Biochemist: What are the two sequences?

The target, a DNA-binding ferritin-like protein (Dps family) from Actinomycetes: MSALIEKVVGDIGEKKRWQQYRARVRELPPGHRTAVEALERYLLRRGAITEGGVLVDLHEELVGTFEQAASRGTPIGEVVGADPVRFAEVLLGGYAAGEWIAGERQRLVAAFAAAQAQDGAAS

The starting nanobody, numbered sequentially rather than by an antibody scheme: QVQLQESGGGLVQTGGSLRLSCKASGRSFGLYTMAWSRQAPGKQREFVASINGVSDITYYSGSVKGRFTVSRDNAKETVYLQMNDLKPEDSAVYYCAAVRLLIATSDLSDFKYWGRGTQVTVSS

Structure prediction before any mutation:
Amino acid sequence: MSALIEKVVGDIGEKKRWQQYRARVRELPPGHRTAVEALERYLLRRGAITEGGVLVDLHEELVGTFEQAASRGTPIGEVVGADPVRFAEVLLGGYAAGEWIAGERQRLVAAFAAAQAQDGAAS
Amino acid sequence: QVQLQESGGGLVQTGGSLRLSCKASGRSFGLYTMAWSRQAPGKQREFVASINGVSDITYYSGSVKGRFTVSRDNAKETVYLQMNDLKPEDSAVYYCAAVRLLIATSDLSDFKYWGRGTQVTVSS
Repeated sequence: MSALIEKVVGDIGEKKRWQQYRARVRELPPGHRTAVEALERYLLRRGAITEGGVLVDLHEELVGTFEQAASRGTPIGEVVGADPVRFAEVLLGGYAAGEWIAGERQRLVAAFAAAQAQDGAAS
Repeated sequence: QVQLQESGGGLVQTGGSLRLSCKASGRSFGLYTMAWSRQAPGKQREFVASINGVSDITYYSGSVKGRFTVSRDNAKETVYLQMNDLKPEDSAVYYCAAVRLLIATSDLSDFKYWGRGTQVTVSS
């Protein structure tokens, strides 16, 4: 278990779910397994999820998606599209941590709109 | 739970254009596959187009490919259908549909949530 997982997944139930997730990844066809492992590495190193339950939920949805793709005969490129980084970031955004960063981005944009209005009013 | 509201339907002449919108309310819109279907009187509901939230992959039925474009705006939680070169056979009630599915799909049986529809009428 990587050091990143150990920092976030502490509960015995979460650790069990993580190990079950890892077993599901191993049972994927080789190409699908490689894709999930690459996405997992990106998502873990991205470091935006601090809740072990949320981290496990995201990865369970990820592996389930590739299980469905394998069952349907869907090629990996038709699962992730042309931009696997975008795929990972949109997936992450659905799981709380992206909401924090989006909120800060919105706050910055709003602050600059207000500052520009003040600058124009003061002139 | 997702609620869907279509708009933008109307009467248009053959060769004309319309843009349909579907506003979704719910959580995590970006994780949903969105679709458009249509149903003419006395006919079965048929797939028109779909767009996946995480991959942006789109599918089109053969009858609309090259004329219709599906797109989405995740910030506005809205999916669009730009319909160009409209023909009388495109006349139908158009329905927006949604499912939390990270795989793109063109199978209407995958979709869980449906809007009330908007009428498109193409005159000769």

And where do they meet?

Structural biologist: On a mostly helical target surface, where nonpolar F87, V90 and L91 lie among charged E61, R72, E78 and R86. The binder's CDR1 sits by target G94, CDR2 by E78 to V90, and CDR3 along E61 to R72. Every structure and outcome here is computed, and none has been checked by experiment.

Biochemist: Take G53L, in CDR2. The glycine's backbone hydrogen-bonds to target R86.

Structural biologist: It is predicted to be neutral, so the start remains the baseline, our running best. Leucine only grazes target R86 and V90. Binder R27 gains a salt bridge to target E99, but binder S28 loses its hydrogen bond to target G94, and binder R72 nears the like-charged target R86. Gains and losses may cancel.

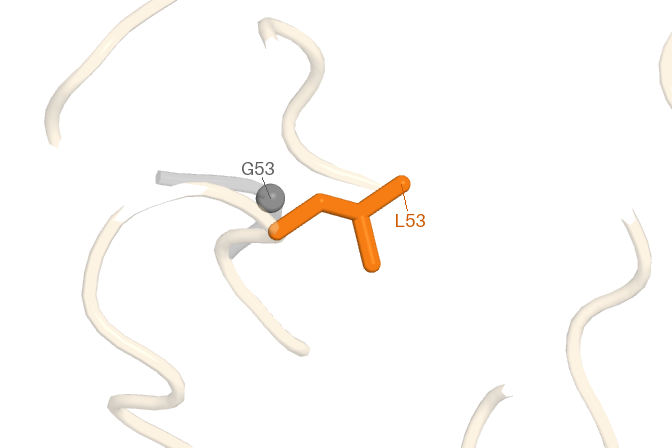
G53L, with no target residue near enough to draw; close-ups show old side chains in gray, new ones in orange and target residues in blue. Each close-up shows one of several predicted models, with close polar atoms joined by dashes; only those that persist from model to model count as bonds in the text.

Biochemist: What about L102I with I103Q, in CDR3? The leucine lies against target E61 and T65, the isoleucine against T65, Q68 and A69.

Structural biologist: The design comes out far behind in the prediction. I102 adds target L91, but Q103 keeps only T65. Binder G53 loses its hydrogen bond, and binder D110 its salt bridge to target R72. Poorer nonpolar packing at 103 may contribute, though the substitutions can't be separated.

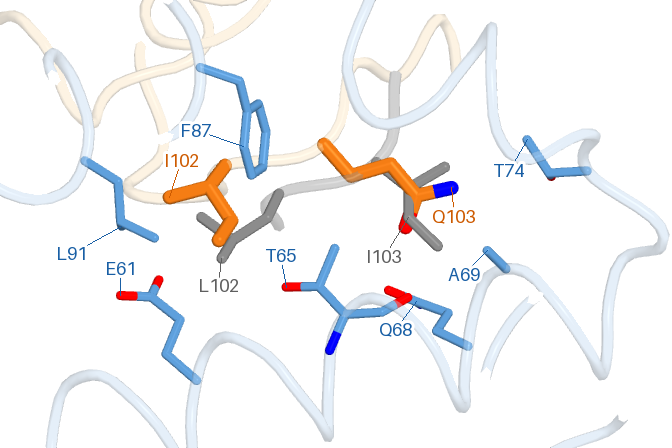
L102I and I103Q near target E61, T65, Q68, A69 and L91.

Biochemist: And L102Q, putting an amide against target E61 and T65?

Structural biologist: Predicted affinity falls. Glutamine still touches both and even hydrogen-bonds to them, while binder G53 loses its bond to target R86. The new bonds probably don't repay the cost of pulling an amide out of water.

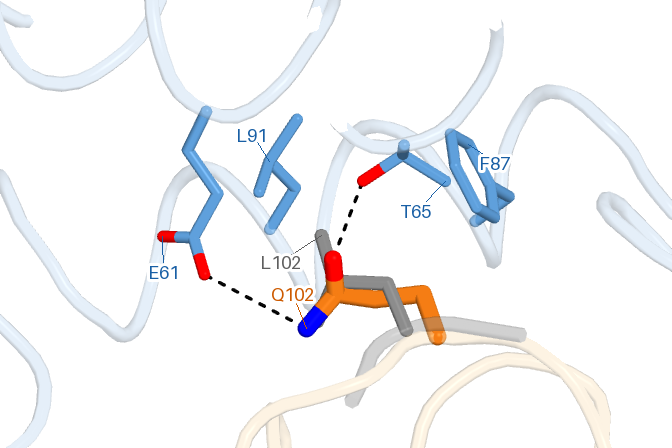
L102Q near target E61, T65, F87 and L91.

Biochemist: R100K keeps a positive charge in CDR3. The arginine forms a salt bridge with target E61 and a hydrogen bond with target Y95.

Structural biologist: The calculation disfavors it. Lysine scarcely reaches either partner. Arginine's longer side chain and broad guanidinium group seem necessary to span both.

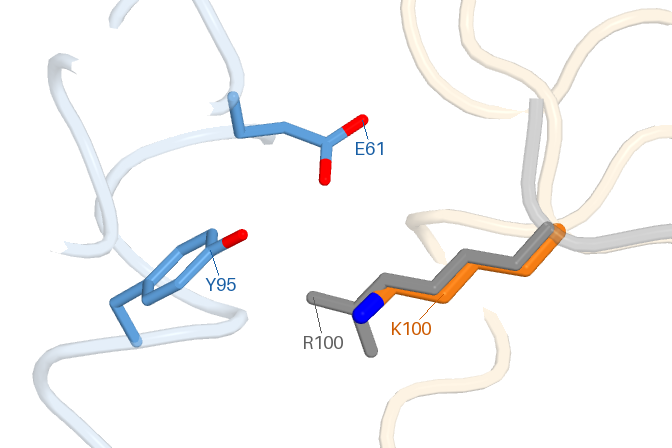
R100K with target E61 and Y95.

Biochemist: How does L31I do? That CDR1 leucine rests on target L91, G94 and Y95.

Structural biologist: It is expected to hurt. Isoleucine keeps L91 and G94 but trades Y95 for V90. Branching closer to the backbone apparently puts its bulk in a less useful place.

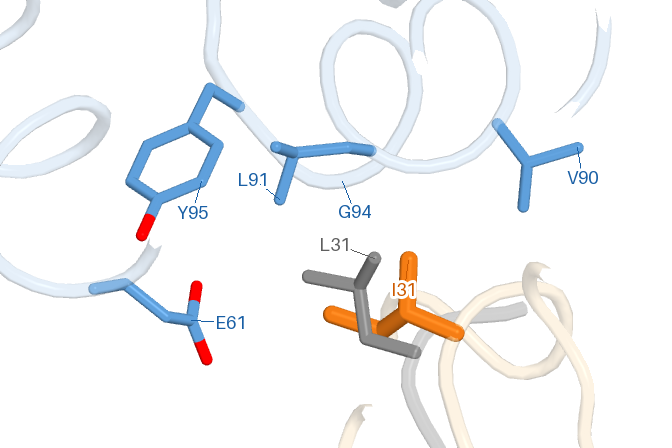
L31I near target V90, L91, G94 and Y95.

Biochemist: V54A is in CDR2. The valine touches target F87 and V90, and its backbone hydrogen-bonds to R86.

Structural biologist: This design comes out ahead in the prediction and becomes the baseline. Alanine keeps all those contacts, and binder L102 now reaches target F87. Removing valine's branch may let the two loops settle better around that ring.

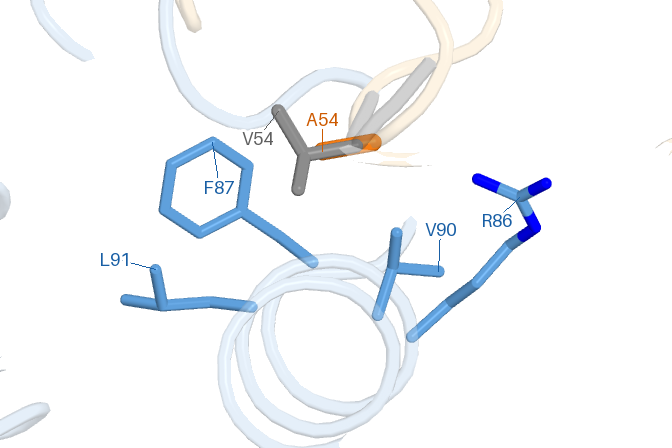
V54A with target R86, F87, V90 and L91.

Biochemist: What of T105Y, where the CDR3 threonine just brushes target R72?

Structural biologist: Predicted affinity falls sharply. Tyrosine does lie against R72, and no lost contact explains the drop. The large ring might strain the loop, but that is a guess.

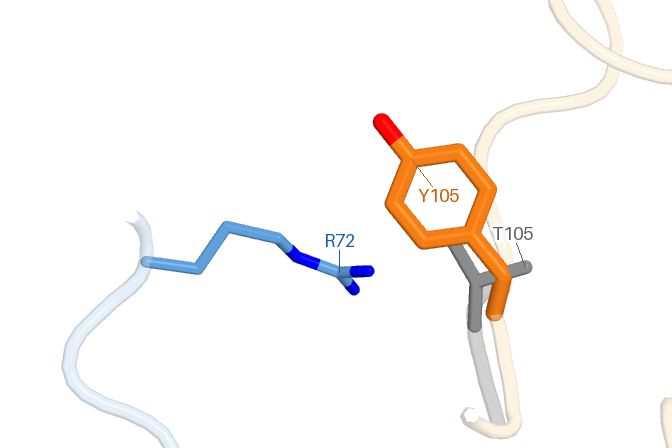
T105Y beside target R72.

Biochemist: Suppose R100K is paired with I103E. The arginine holds target E61 and Y95, and the isoleucine covers T65, Q68 and A69.

Structural biologist: The pair is predicted to be strongly deleterious. No reliable binding arrangement emerges, so there are no contacts to read. R100K was already disfavored alone, and glutamate may add the cost of burying a charge near target E78.

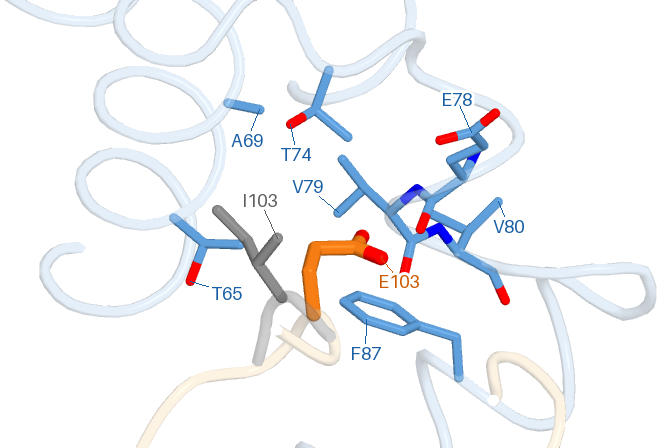
I103E, laid onto the baseline's pose, near target T65, A69, E78 and V79.

Biochemist: Y59F removes a hydroxyl from a CDR2 tyrosine that only skims target E78.

Structural biologist: The prediction is essentially level, and the baseline stays. Phenylalanine makes no lasting target contact, but there was apparently little to lose.

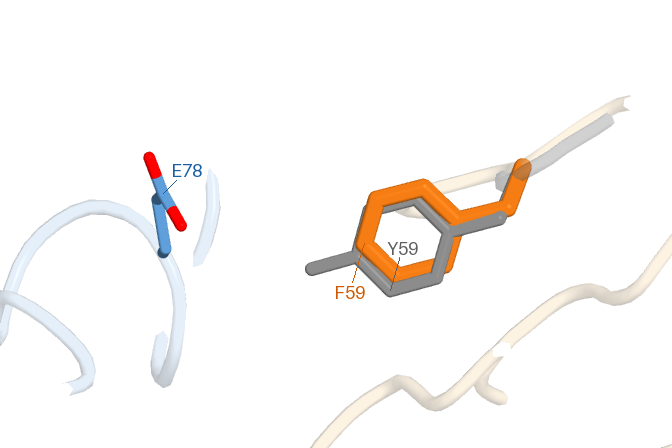
Y59F with target E78.

Biochemist: And A54L? The alanine touches target F87 and V90, with its backbone bonded to R86.

Structural biologist: The calculation has no real preference, so alanine stays. Leucine keeps those contacts and adds target L91, while binder L102 loses F87 and binder I103 loses T65. There is evidently room for a larger residue, but its gain seems to come at CDR3's expense.

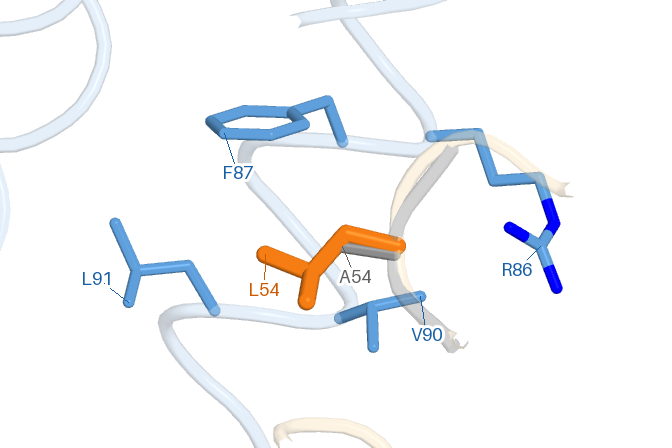
A54L with target R86, F87, V90 and L91.

Biochemist: D56N takes the charge off a CDR2 aspartate that forms a salt bridge with target R86.

Structural biologist: Predicted affinity hardly moves, and it isn't kept. Asparagine has only a glancing contact with R86, so the salt bridge probably adds little, as is common when water competes for both charges.

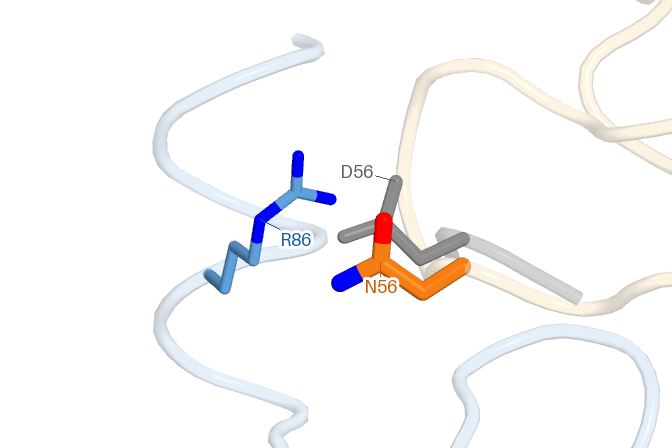
D56N beside target R86.

Biochemist: What does I103M do to the isoleucine's place on target T65, Q68 and A69?

Structural biologist: Predicted affinity rises, and the design becomes the baseline. Methionine keeps all three and extends to target V79, while binder L102 picks up target L91. A longer, flexible nonpolar chain seems to fill this space better.

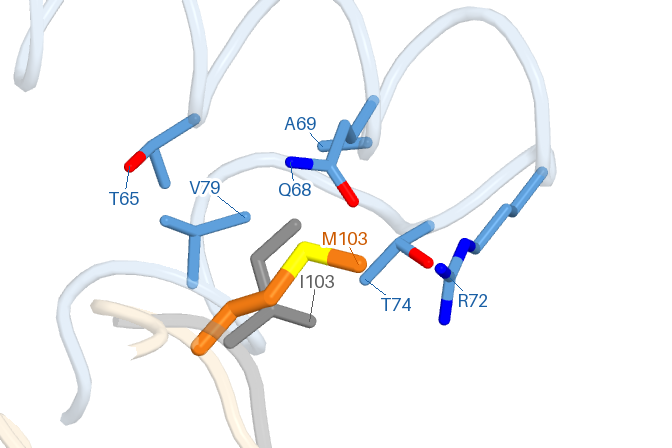
I103M near target T65, Q68, A69, R72 and V79.

Biochemist: Consider D56T with I57V, in CDR2. The aspartate pairs with target R86, and the isoleucine touches E78 and G81.

Structural biologist: The calculation favors the pair, and both enter the baseline. T56 hydrogen-bonds to the backbone of target V80 and leans on R86, which binder A54 now also lies against. V57 keeps only E78. Binder G53 loses its bond to R86, and binder S55 its contact with V80. The new backbone bond may outweigh the dispensable salt bridge, but neither substitution can be credited alone.

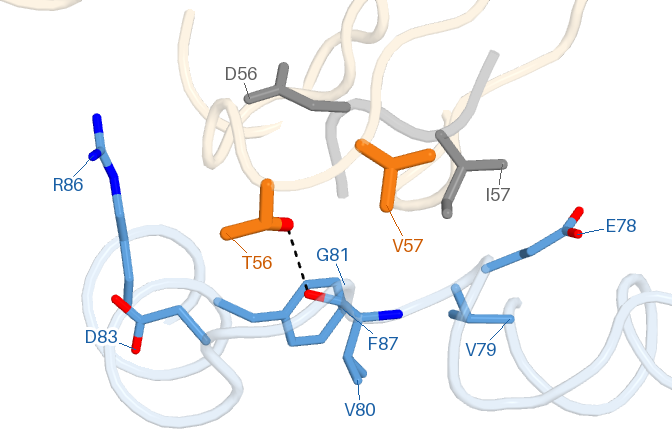
D56T and I57V near target E78, V80, G81 and R86.

Biochemist: How about G30S? That CDR1 glycine is at the fringe of target V90.

Structural biologist: It is predicted to be neutral and isn't adopted. Serine merely brushes target V90 and G94. Binder S28 loses its bond to G94, and binder A54 and V57 lose packing against R86 and E78, respectively. Those contacts may each be worth little.

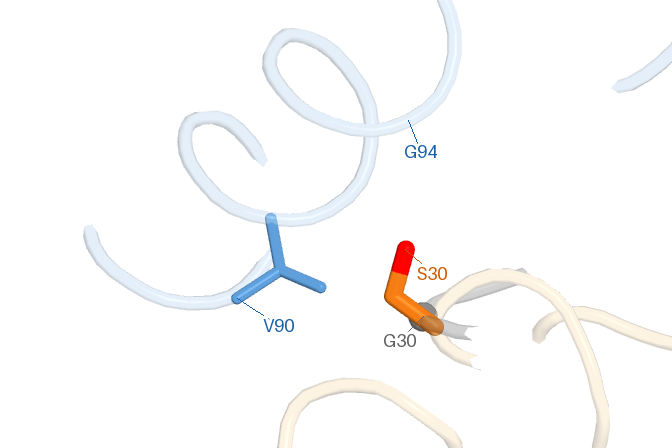
G30S with target V90 and G94.

Biochemist: R100Q offers a neutral amide where arginine engages target E61 and Y95.

Structural biologist: It comes out behind in the prediction. Glutamine hydrogen-bonds to E61, but the salt bridge and the Y95 bond are gone. Together with lysine, that suggests both charge and reach matter.

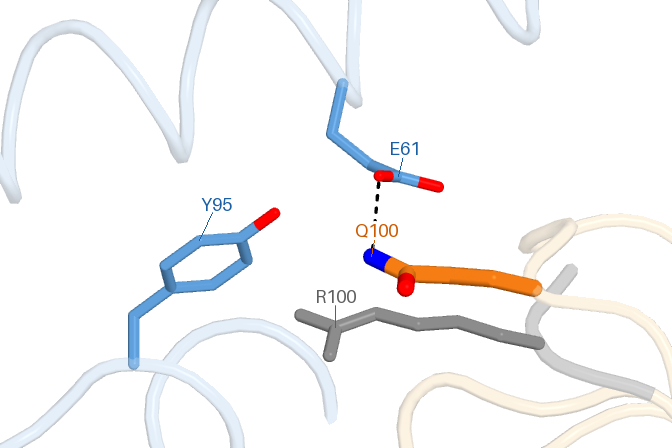
R100Q with target E61 and Y95.

Biochemist: And L101K, at a CDR3 leucine in marginal contact with target Q68?

Structural biologist: That is predicted to be deleterious. Lysine puts a positive charge near target R72, and binder M103 gains target T74 but loses T65 and R72, which it touches in the baseline. Repulsion plausibly shifts the loop.

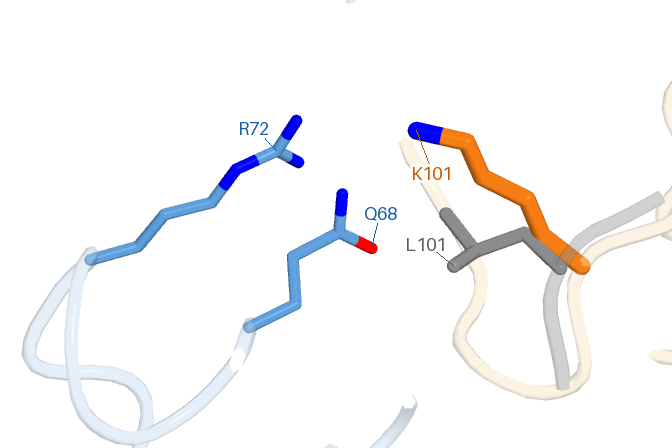
L101K near target Q68 and R72.

Biochemist: What about G26S with Y59F? The CDR1 glycine has no regular target partner, and in this baseline the tyrosine hydrogen-bonds to target E78.

Structural biologist: The design draws level in the prediction, leaving the baseline unchanged. S26 stays clear of the target, F59 only grazes E78, and binder S28 gains packing against target G94. The tyrosine's bond looks expendable, unless the serine masks its loss.

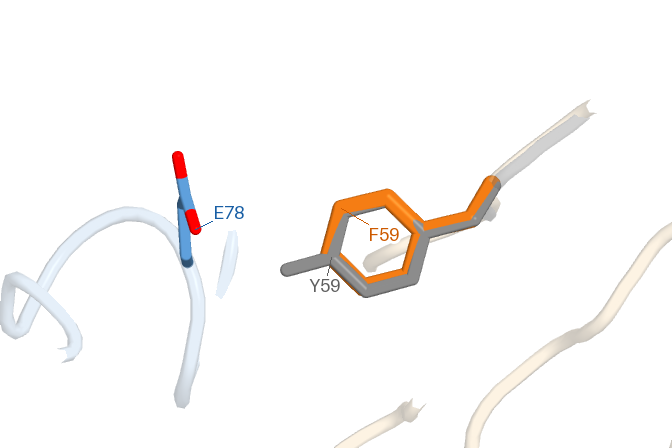
Y59F beside target E78.

Biochemist: Take A54V with S55T. The alanine contacts target R86, F87 and V90, and the serine lightly touches R86.

Structural biologist: The calculation strongly disfavors it. V54 keeps the backbone bond to R86 and touches F87 and V90, and T55 gains target V80, G81 and F87. But binder T56 loses its V80 bond and R86 contact, and binder V57 loses E78. Adjacent beta-branched residues may distort CDR2. Valine trailed alanine earlier, though each substitution's share here is unknown.

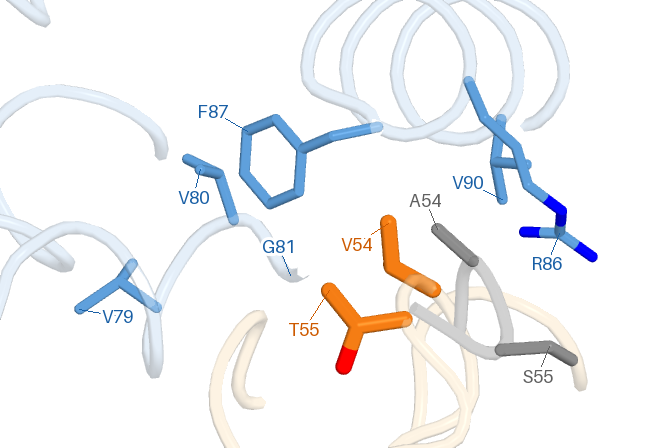
A54V and S55T near target V80, G81, R86, F87 and V90.

Biochemist: Which design is best overall?

Structural biologist: The one carrying V54A, D56T, I57V and I103M. It comes out far ahead of the start in the prediction, with a confidently modelled interface.

Its sequence: QVQLQESGGGLVQTGGSLRLSCKASGRSFGLYTMAWSRQAPGKQREFVASINGASTVTYYSGSVKGRFTVSRDNAKETVYLQMNDLKPEDSAVYYCAAVRLLMATSDLSDFKYWGRGTQVTVSS

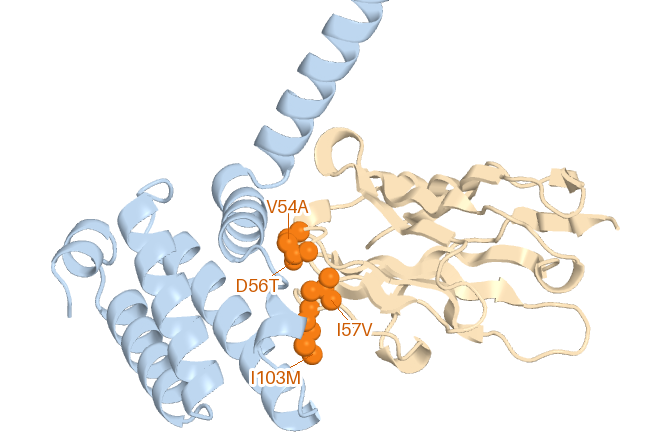
The final complex, with the target pale blue, the binder pale orange and the substituted side chains as orange spheres.

Biochemist: So what does this target want from a binder?

Structural biologist: In CDR3, the predictions favor arginine at 100 to span target E61 and Y95, leucine at 102 against E61, T65, F87 and L91, and methionine at 103 reaching from T65 to V79. Binder D110 pairs with target R72, though it was never varied. In CDR1, they favor leucine at 31 against target L91, G94 and Y95.

In CDR2, they favor alanine over valine at 54, beside target F87 and V90, with leucine tolerated. T56 and V57 are favored as a pair, with the threonine bonded to the backbone of target V80. A negative charge at 56 and the hydroxyl at 59 appear optional.

They argue against lysine or glutamine at 100, isoleucine at 31, glutamine at 102, lysine at 101 near target R72, and tyrosine at 105. Polar or charged residues at 103, and threonine at 55, are suspect too, though seen only alongside other substitutions.